User: The target is archaeal/vacuolar-type H+-ATPase subunit F.

Target sequence: MQFYVISDNIDTRMGMRLAGIDGVVVHEEEEVRNALRNALANRSIGVILMTEKLVRLCDSFVYDIKLNRKTPLIVEIPDRHGTSQITQTISRYVSDAIGVTI

Starting nanobody, numbered sequentially: QVQLVESGGGSVQAGGSLRLSCAASGRTDSISEYAWFRQAPGKERENVAVIDLRYGKTYYAESVKGRFTISRDNAKNTVYLQMNSLKPEDTAVYYCAARSGFLALYGPGDDAYYWGQGTQVTVSS

Here is the predicted structure of the unmutated complex.
């Protein structure tokens, strides 16, 4: 099972890369939709991390996935820039959402 | 803590309607989402409707789209599920659920939710 990040900012993307999590930085609705479609096509991805702004931008698609699929888990993470402890913050969010310590 | 109490379940003929209620109490000010789930005998629990308070939108599973409506009365802190054109396959225990924060797409049993006790809905042919 792999994690994948879809971020509206480079700081979040870079923090995830240091934690060994692949991802993409996107800004527009069509880019978000394409990133989601690509991630859904990769069956190794079990958890998608999305920044809050991007969830709002594509909320209908995100909720359609939520309601109609068992996998992947989509976890909304805050739109934080410059967070120096982003790996610890993300581990907490994922642990809270799925009830497992990472 | 958040407490959720469902009511309004029962038996109805196919084609009929029922309205479920879910009264929320406790620390409800941080809740970002209410949802209805259902679990039929021998099946996994499924999310059928969501009301997202952060975005002000409602979402439905394909199996109930156009027949079910989720709504909320802010003043009474109560969530409803209006179920129309009921079918025998809608027979299940219906659960009210609430959460704050993260979106989760794993099936029933997601620890991110507070759960009600459930109410039985039986639809006879």

Advisor: All structures and binding outcomes discussed here are computed predictions, not measurements.

User: What does T58A in CDR2 do?

Advisor: It is predicted to be harmless, with no real gain. Neither threonine nor alanine keeps a steady contact with the target here, which may explain the indifference. The starting sequence remains the working design.

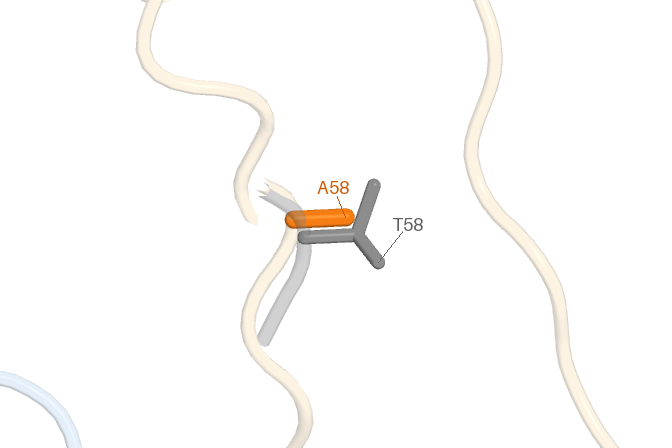
T58A is shown with the old side chain gray and the new one orange; target residues, blue in close-ups, are too distant to appear. Each close-up shows one of several predicted models, with close polar atoms joined by dashes; only those that persist from model to model count as bonds in the text.

User: And R99V in CDR3?

Advisor: Computed binding goes down, so Arg99 stays. This binder residue sits near the target's Lys66, and removing one of those positive charges might seem useful. Yet the valine variant cannot be placed reliably on the target, and the contacts don't explain why.

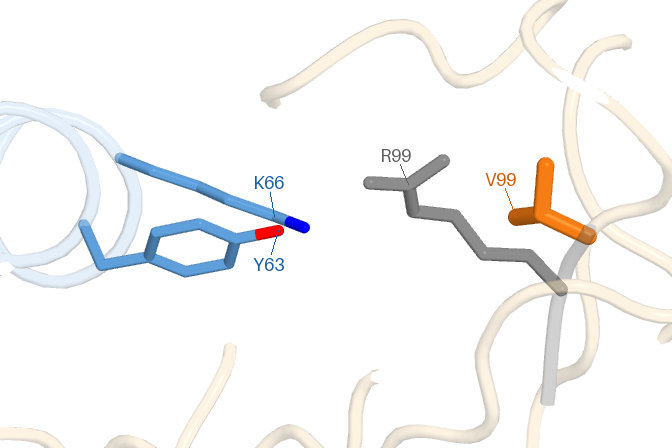
R99V is shown with target Tyr63 and Lys66.

User: What about E33Y in CDR1?

Advisor: That edit is expected to hurt and is dropped. The binder's Glu33 hydrogen-bonds to target Tyr63 and forms a salt bridge with target Lys66. With tyrosine, no dependable binding arrangement emerges, possibly because a bulky, neutral ring cannot replace the carboxylate.

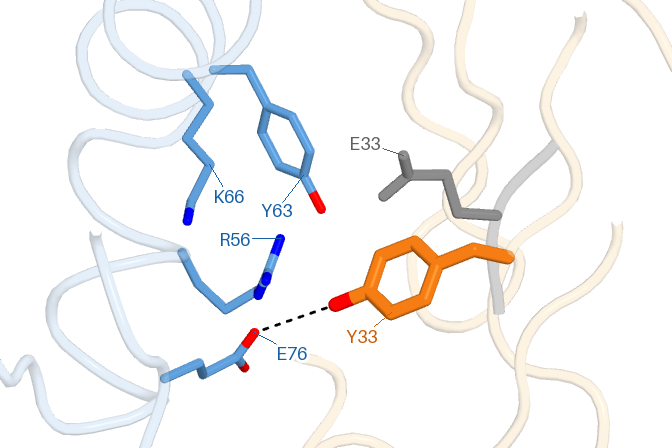
E33Y appears with target Arg56, Tyr63, Lys66 and Glu76.

User: How does D52N in CDR2 fare?

Advisor: It is predicted to improve binding and enters the working design. The binder's Asp52 both hydrogen-bonds to and rests against target Tyr63. Asparagine keeps just the hydrogen bond, while the nanobody shifts and its Leu103 leaves that ring. A neutral amide may better suit a target surface carrying the acidic Asp59 and Glu76.

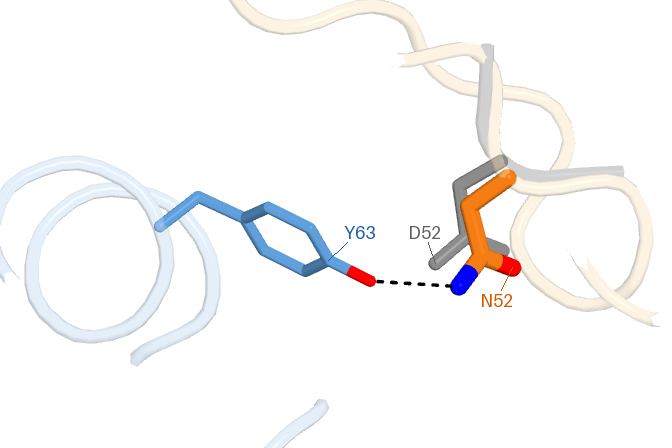
D52N is shown beside target Tyr63.

User: What happens with Y59H, also in CDR2?

Advisor: It is computed to be unfavorable, so tyrosine stays. The binder's Tyr59 hydrogen-bonds to target Asp59 and lies against both that residue and target Tyr63. Histidine leaves the nanobody's placement uncertain, perhaps because its shorter side chain cannot span the same partners.

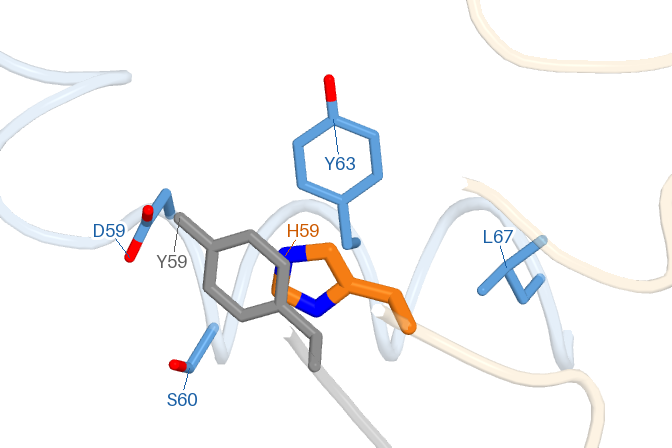
Y59H is drawn with target Asp59, Ser60, Tyr63 and Leu67.

User: And F102L in CDR3?

Advisor: Computed binding is about level, and the edit is not kept. The binder's Phe102 touches target Glu52, Glu76 and Pro78, of which leucine retains only Glu76. Binder Leu103 meanwhile gains contact with target Tyr93. Either that compensates, or the phenyl ring contributes little.

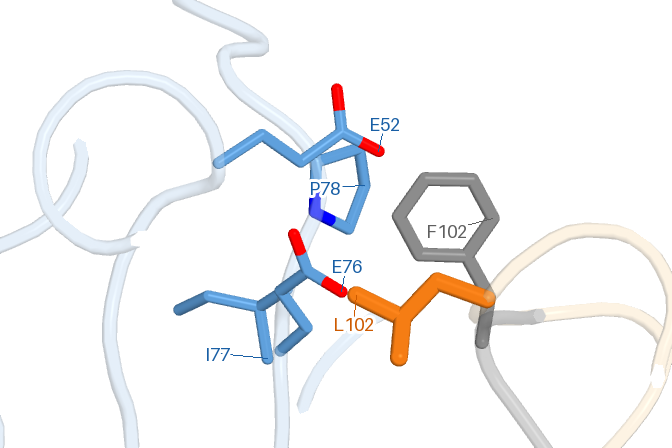
F102L appears with target Glu52, Glu76, Ile77 and Pro78.

User: What does Y59N/P108W do?

Advisor: Computed binding goes down sharply, and both edits are discarded. No reliable complex is predicted. Asparagine removes the binder ring lying against target Asp59 and Tyr63, while tryptophan adds bulk where CDR3's Pro108 only grazes target Tyr93. Either edit could be responsible.

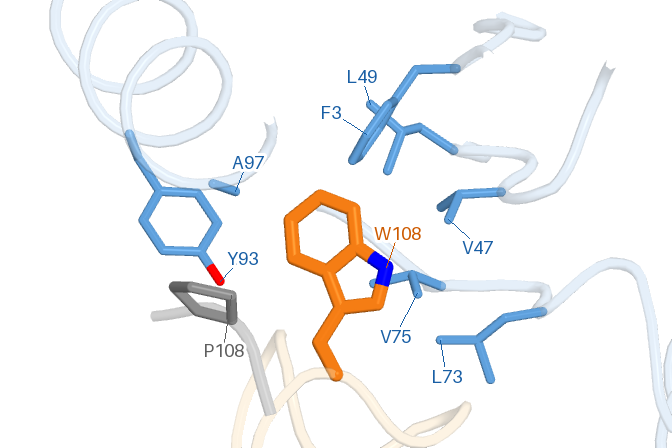
P108W, with the variant overlaid on the earlier pose, is shown near target residues including Leu73, Val75, Tyr93 and Ala97.

User: How about N52W/P108M?

Advisor: The pair is predicted to be very harmful and is left behind. The variant has no convincing placement. Tryptophan may crowd the spot where binder Asn52 hydrogen-bonds to target Tyr63, and losing proline may loosen CDR3, but the effects cannot be separated.

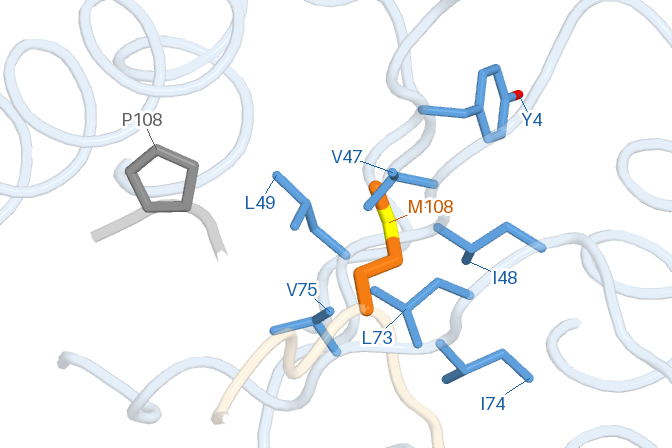
P108M, with the variant overlaid on the earlier pose, is shown near target residues including Val47, Leu49, Leu73 and Val75.

User: What comes of Y106E/A112Y in CDR3?

Advisor: This variant is expected to help and becomes the working design. The binder's Tyr106 only brushes target Tyr93 beforehand, and its Ala112 has no lasting contact. Neither replacement engages the target steadily. The nanobody repositions, however, bringing its Glu33 snugly against target Tyr63. The benefit may be indirect, and neither edit can claim it alone.

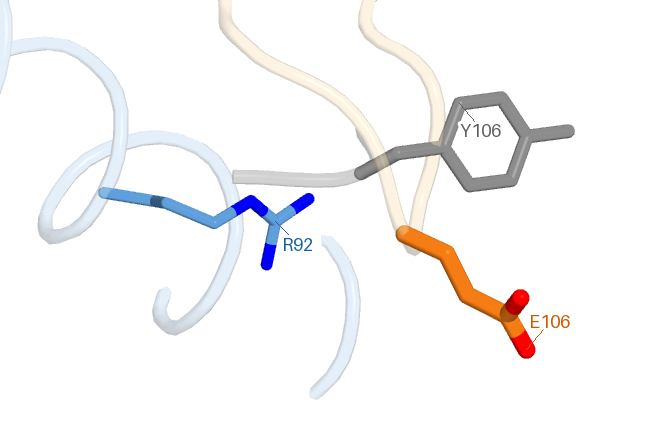
Y106E is shown near target Arg92, with the old binder superimposed on the new pose.

User: And L105G in the same loop?

Advisor: It is predicted to impair binding, so leucine stays. The binder's Leu105 just skims target Thr89, and glycine has no steady partner. The nanobody moves, and its framework Glu44 stops packing against target Lys70. So faint a contact at position 105 explains little, but glycine may make the loop too flexible.

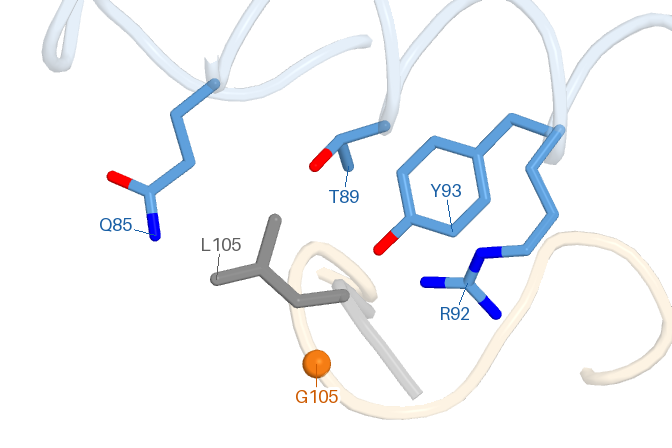
L105G appears with target Gln85, Thr89, Arg92 and Tyr93.

User: What about L105I/E106Y/Y113Q, all in CDR3?

Advisor: Computed binding goes up, and all three edits join the working design. The pose changes, and the restored binder Tyr106 now nestles among target Val55, Val62, Tyr63, Lys66 and Ile74 and hydrogen-bonds to target Glu76. Binder Ile105 meets target Val75 and Ala97, while position 113 has no steady contact before or after.

The backbones of binder Ala104 and Tyr106 also pair with those of target Glu76 and Ile74, respectively. This fit along the target's strand plausibly drives the gain, though no edit is isolated. Tyr106 hardly reaches the target in an earlier pose, so a residue's value seems to depend on how its loop sits.

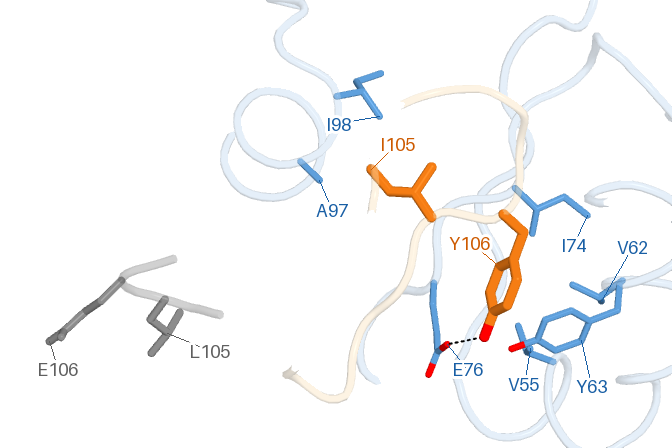
E106Y and L105I are shown with target Val55, Val62, Tyr63, Ile74, Glu76 and Ala97, with the old binder superimposed on the new pose.

User: What does Y59L do in this setting?

Advisor: It is expected to hurt badly and is rejected. Binder Tyr59 still holds target Asp59 and Tyr63 in the working design, whereas the leucine variant finds no trustworthy pose. Leucine has neither ring nor hydroxyl, which suggests that hydrophobicity alone is insufficient here.

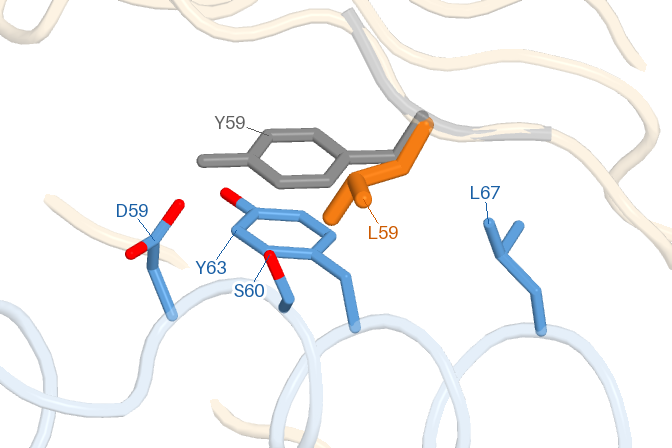
Y59L, with the variant overlaid on the earlier pose, appears with target Asp59, Ser60, Tyr63 and Leu67.

User: And L103F in CDR3?

Advisor: It is computed to be roughly neutral, and leucine is retained. Binder Leu103 lies against target Glu76, Ile77, Pro78 and Tyr93. Phenylalanine keeps the contacts with Pro78 and Tyr93, so this patch appears to accept either hydrophobic shape.

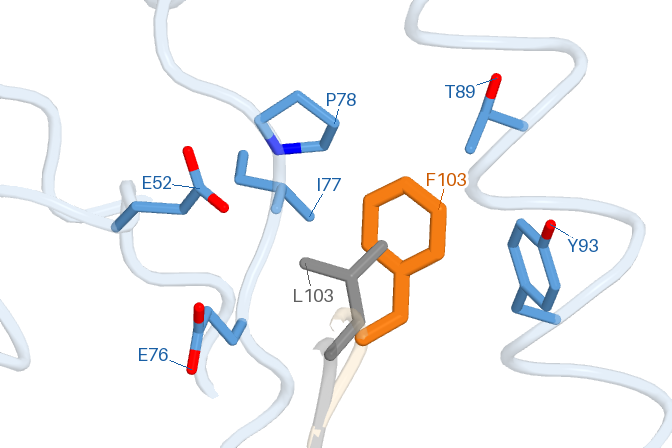
L103F is drawn with target residues including Glu76, Ile77, Pro78 and Tyr93.

User: How does R54K/Y59F/F102L fare?

Advisor: The combination is predicted to be harmful and is not adopted. In CDR2, Lys54 preserves arginine's salt bridge to target Glu76 and adds one to target Glu52. Binder residue 102 only grazes target Glu76 either way. Binder Phe59 rests against target Asp59, Ser60 and Tyr63 but loses the hydrogen bond to Asp59. That loss is a plausible cause, though this variant alone cannot establish it.

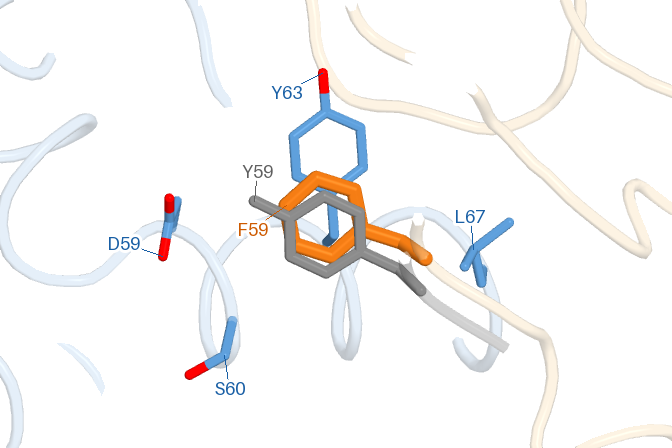
Y59F appears with target Asp59, Ser60, Tyr63 and Leu67.

User: What about V50Q/Y55R/I105W?

Advisor: It is computed to be strongly unfavorable, so the working design stands. The variant cannot be positioned with confidence. Beforehand, CDR2's Val50 touches target Tyr63, its Tyr55 lies against target Arg56 and Asp59, and CDR3's Ile105 meets target Val75 and Ala97. Glutamine adds polarity, arginine could repel target Arg56, and tryptophan may be too large. Any of these might contribute.

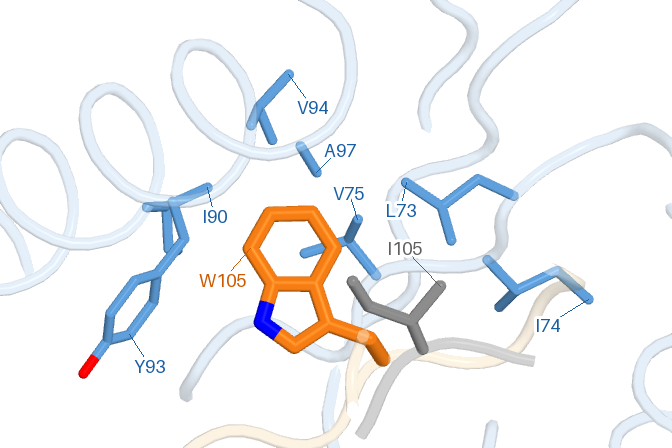
I105W is shown among target residues including Leu73, Val75, Tyr93 and Ala97.

User: What does Y55L do by itself?

Advisor: Computed binding goes down, and tyrosine stays. Leucine keeps the contact with target Arg56 but loses target Asp59. Binder Leu103 also slips off target Glu76 and Pro78, although binder Ala104 gains packing against Glu76. The broad ring may cover this target helix better than a branched side chain.

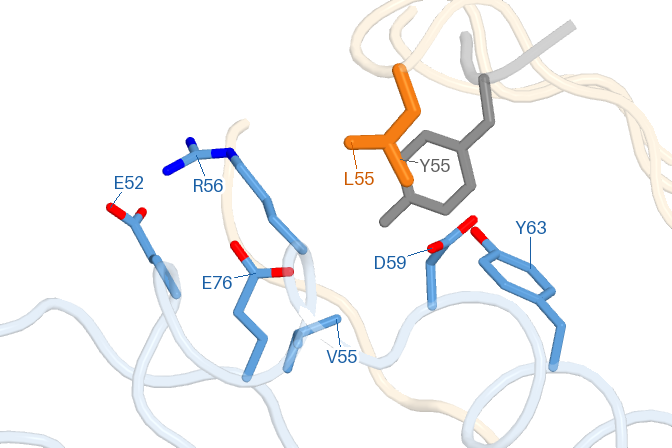
Y55L is drawn with target Glu52, Val55, Arg56, Asp59, Tyr63 and Glu76.

User: And A104Y in CDR3?

Advisor: It is predicted to be helpful and is carried forward. Binder residue 104 keeps its backbone pairing with target Glu76 and gains further hydrogen bonding from its backbone to that residue. Elsewhere, binder Ile105 leaves target Val75 and Ala97, and binder Arg99 approaches target Lys66. The new ring has no steady contact of its own, so it may act by adjusting the loop's shape.

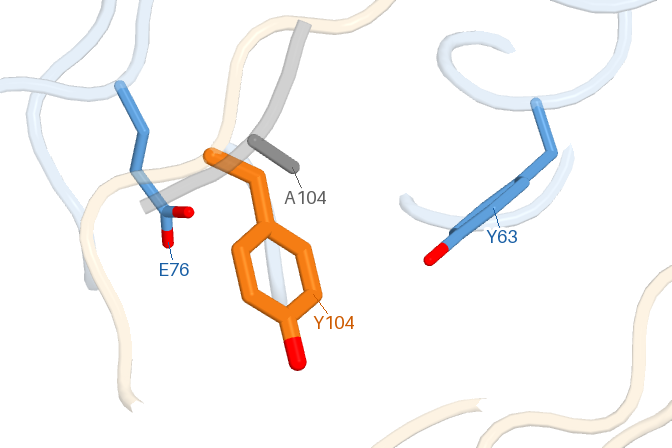
A104Y appears with target Tyr63 and Glu76.

User: What happens with Y59F alone?

Advisor: It is predicted to impair binding and is set aside. Phenylalanine sits against target Asp59, Ser60 and Tyr63 but cannot hydrogen-bond to Asp59. Because only the hydroxyl is removed, this points more directly to that bond as a reason the binder's Tyr59 matters.

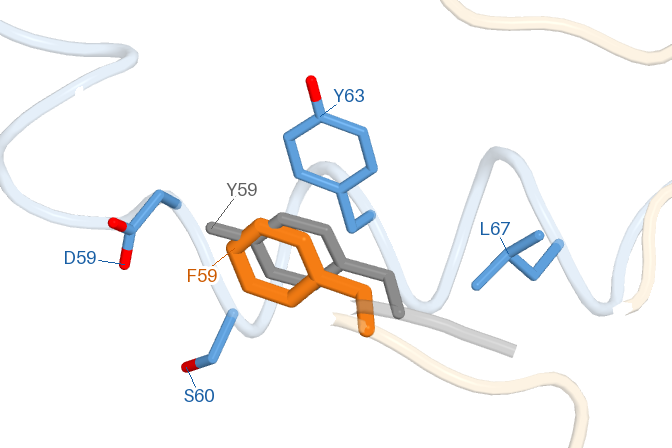
Y59F is shown beside target Asp59, Ser60, Tyr63 and Leu67.

User: And Y55L with the binder's Tyr104 in place?

Advisor: The edit is again expected to hurt and is not kept. Binder Tyr55 now touches target Arg56, Asp59 and Tyr63, and leucine misses Tyr63. The lost partner differs between the two leucine variants, but both fit the idea that leucine covers too little of the helix.

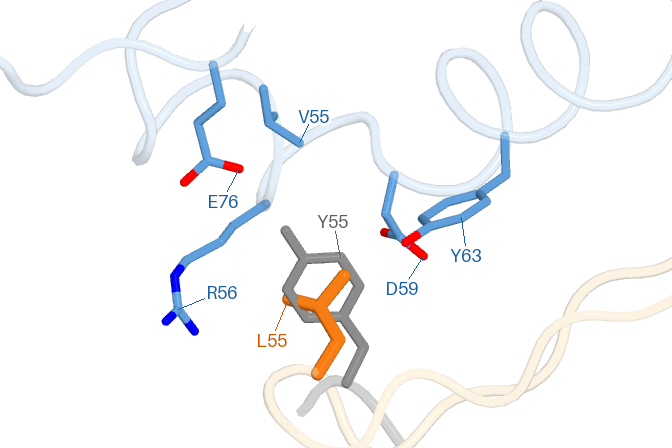
Y55L appears with target Val55, Arg56, Asp59, Tyr63 and Glu76.

User: Which design comes out best overall?

Advisor: The working design carrying D52N/A104Y/L105I/A112Y/Y113Q does, with position 106 back at its original tyrosine. Its computed binding is far better than the starting nanobody's, and its interface is predicted with confidence.

Final sequence: QVQLVESGGGSVQAGGSLRLSCAASGRTDSISEYAWFRQAPGKERENVAVINLRYGKTYYAESVKGRFTISRDNAKNTVYLQMNSLKPEDTAVYYCAARSGFLYIYGPGDDYQYWGQGTQVTVSS

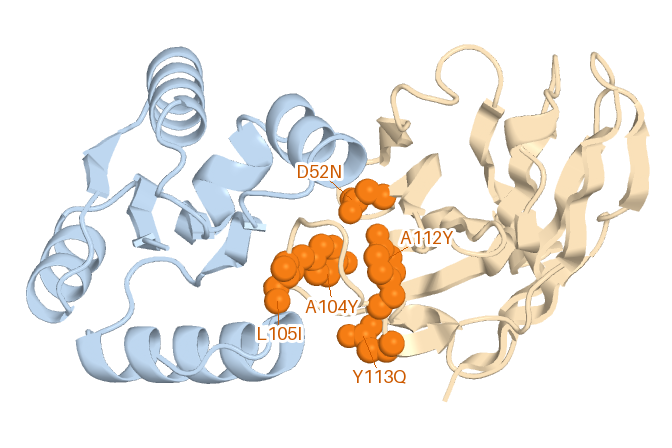
The final complex shows the target in pale blue and the binder in pale orange, with side chains that differ from the start as orange spheres.

User: What does this target want from a binder?

Advisor: The predictions favor a binder that engages both the target helix bearing Asp59 and Tyr63 and the target strand around Ile74 and Glu76. At the helix, they favor binder Tyr59 for its ring and hydroxyl, Tyr55 for broad coverage, and Glu33 and a neutral Asn52 for hydrogen bonds to target Tyr63. Binder Glu44, Arg54 and Lys57 add salt bridges to target Lys70, Glu76 and Asp59, respectively, though none is tested alone.

At the strand, they favor backbone pairing through binder positions 104 and 106, with tyrosine at both and the Tyr106 ring tucked between helix and strand. Binder position 103 accepts leucine or phenylalanine, and Ile105 supplies a hydrophobic contact with target Tyr93.

The predictions argue against replacing binder Tyr59, even with phenylalanine, and against Y55L, E33Y, R99V and L105G. Bulkier residues at binder positions 52, 105 and 108 also warrant caution, although that evidence comes only from combined edits.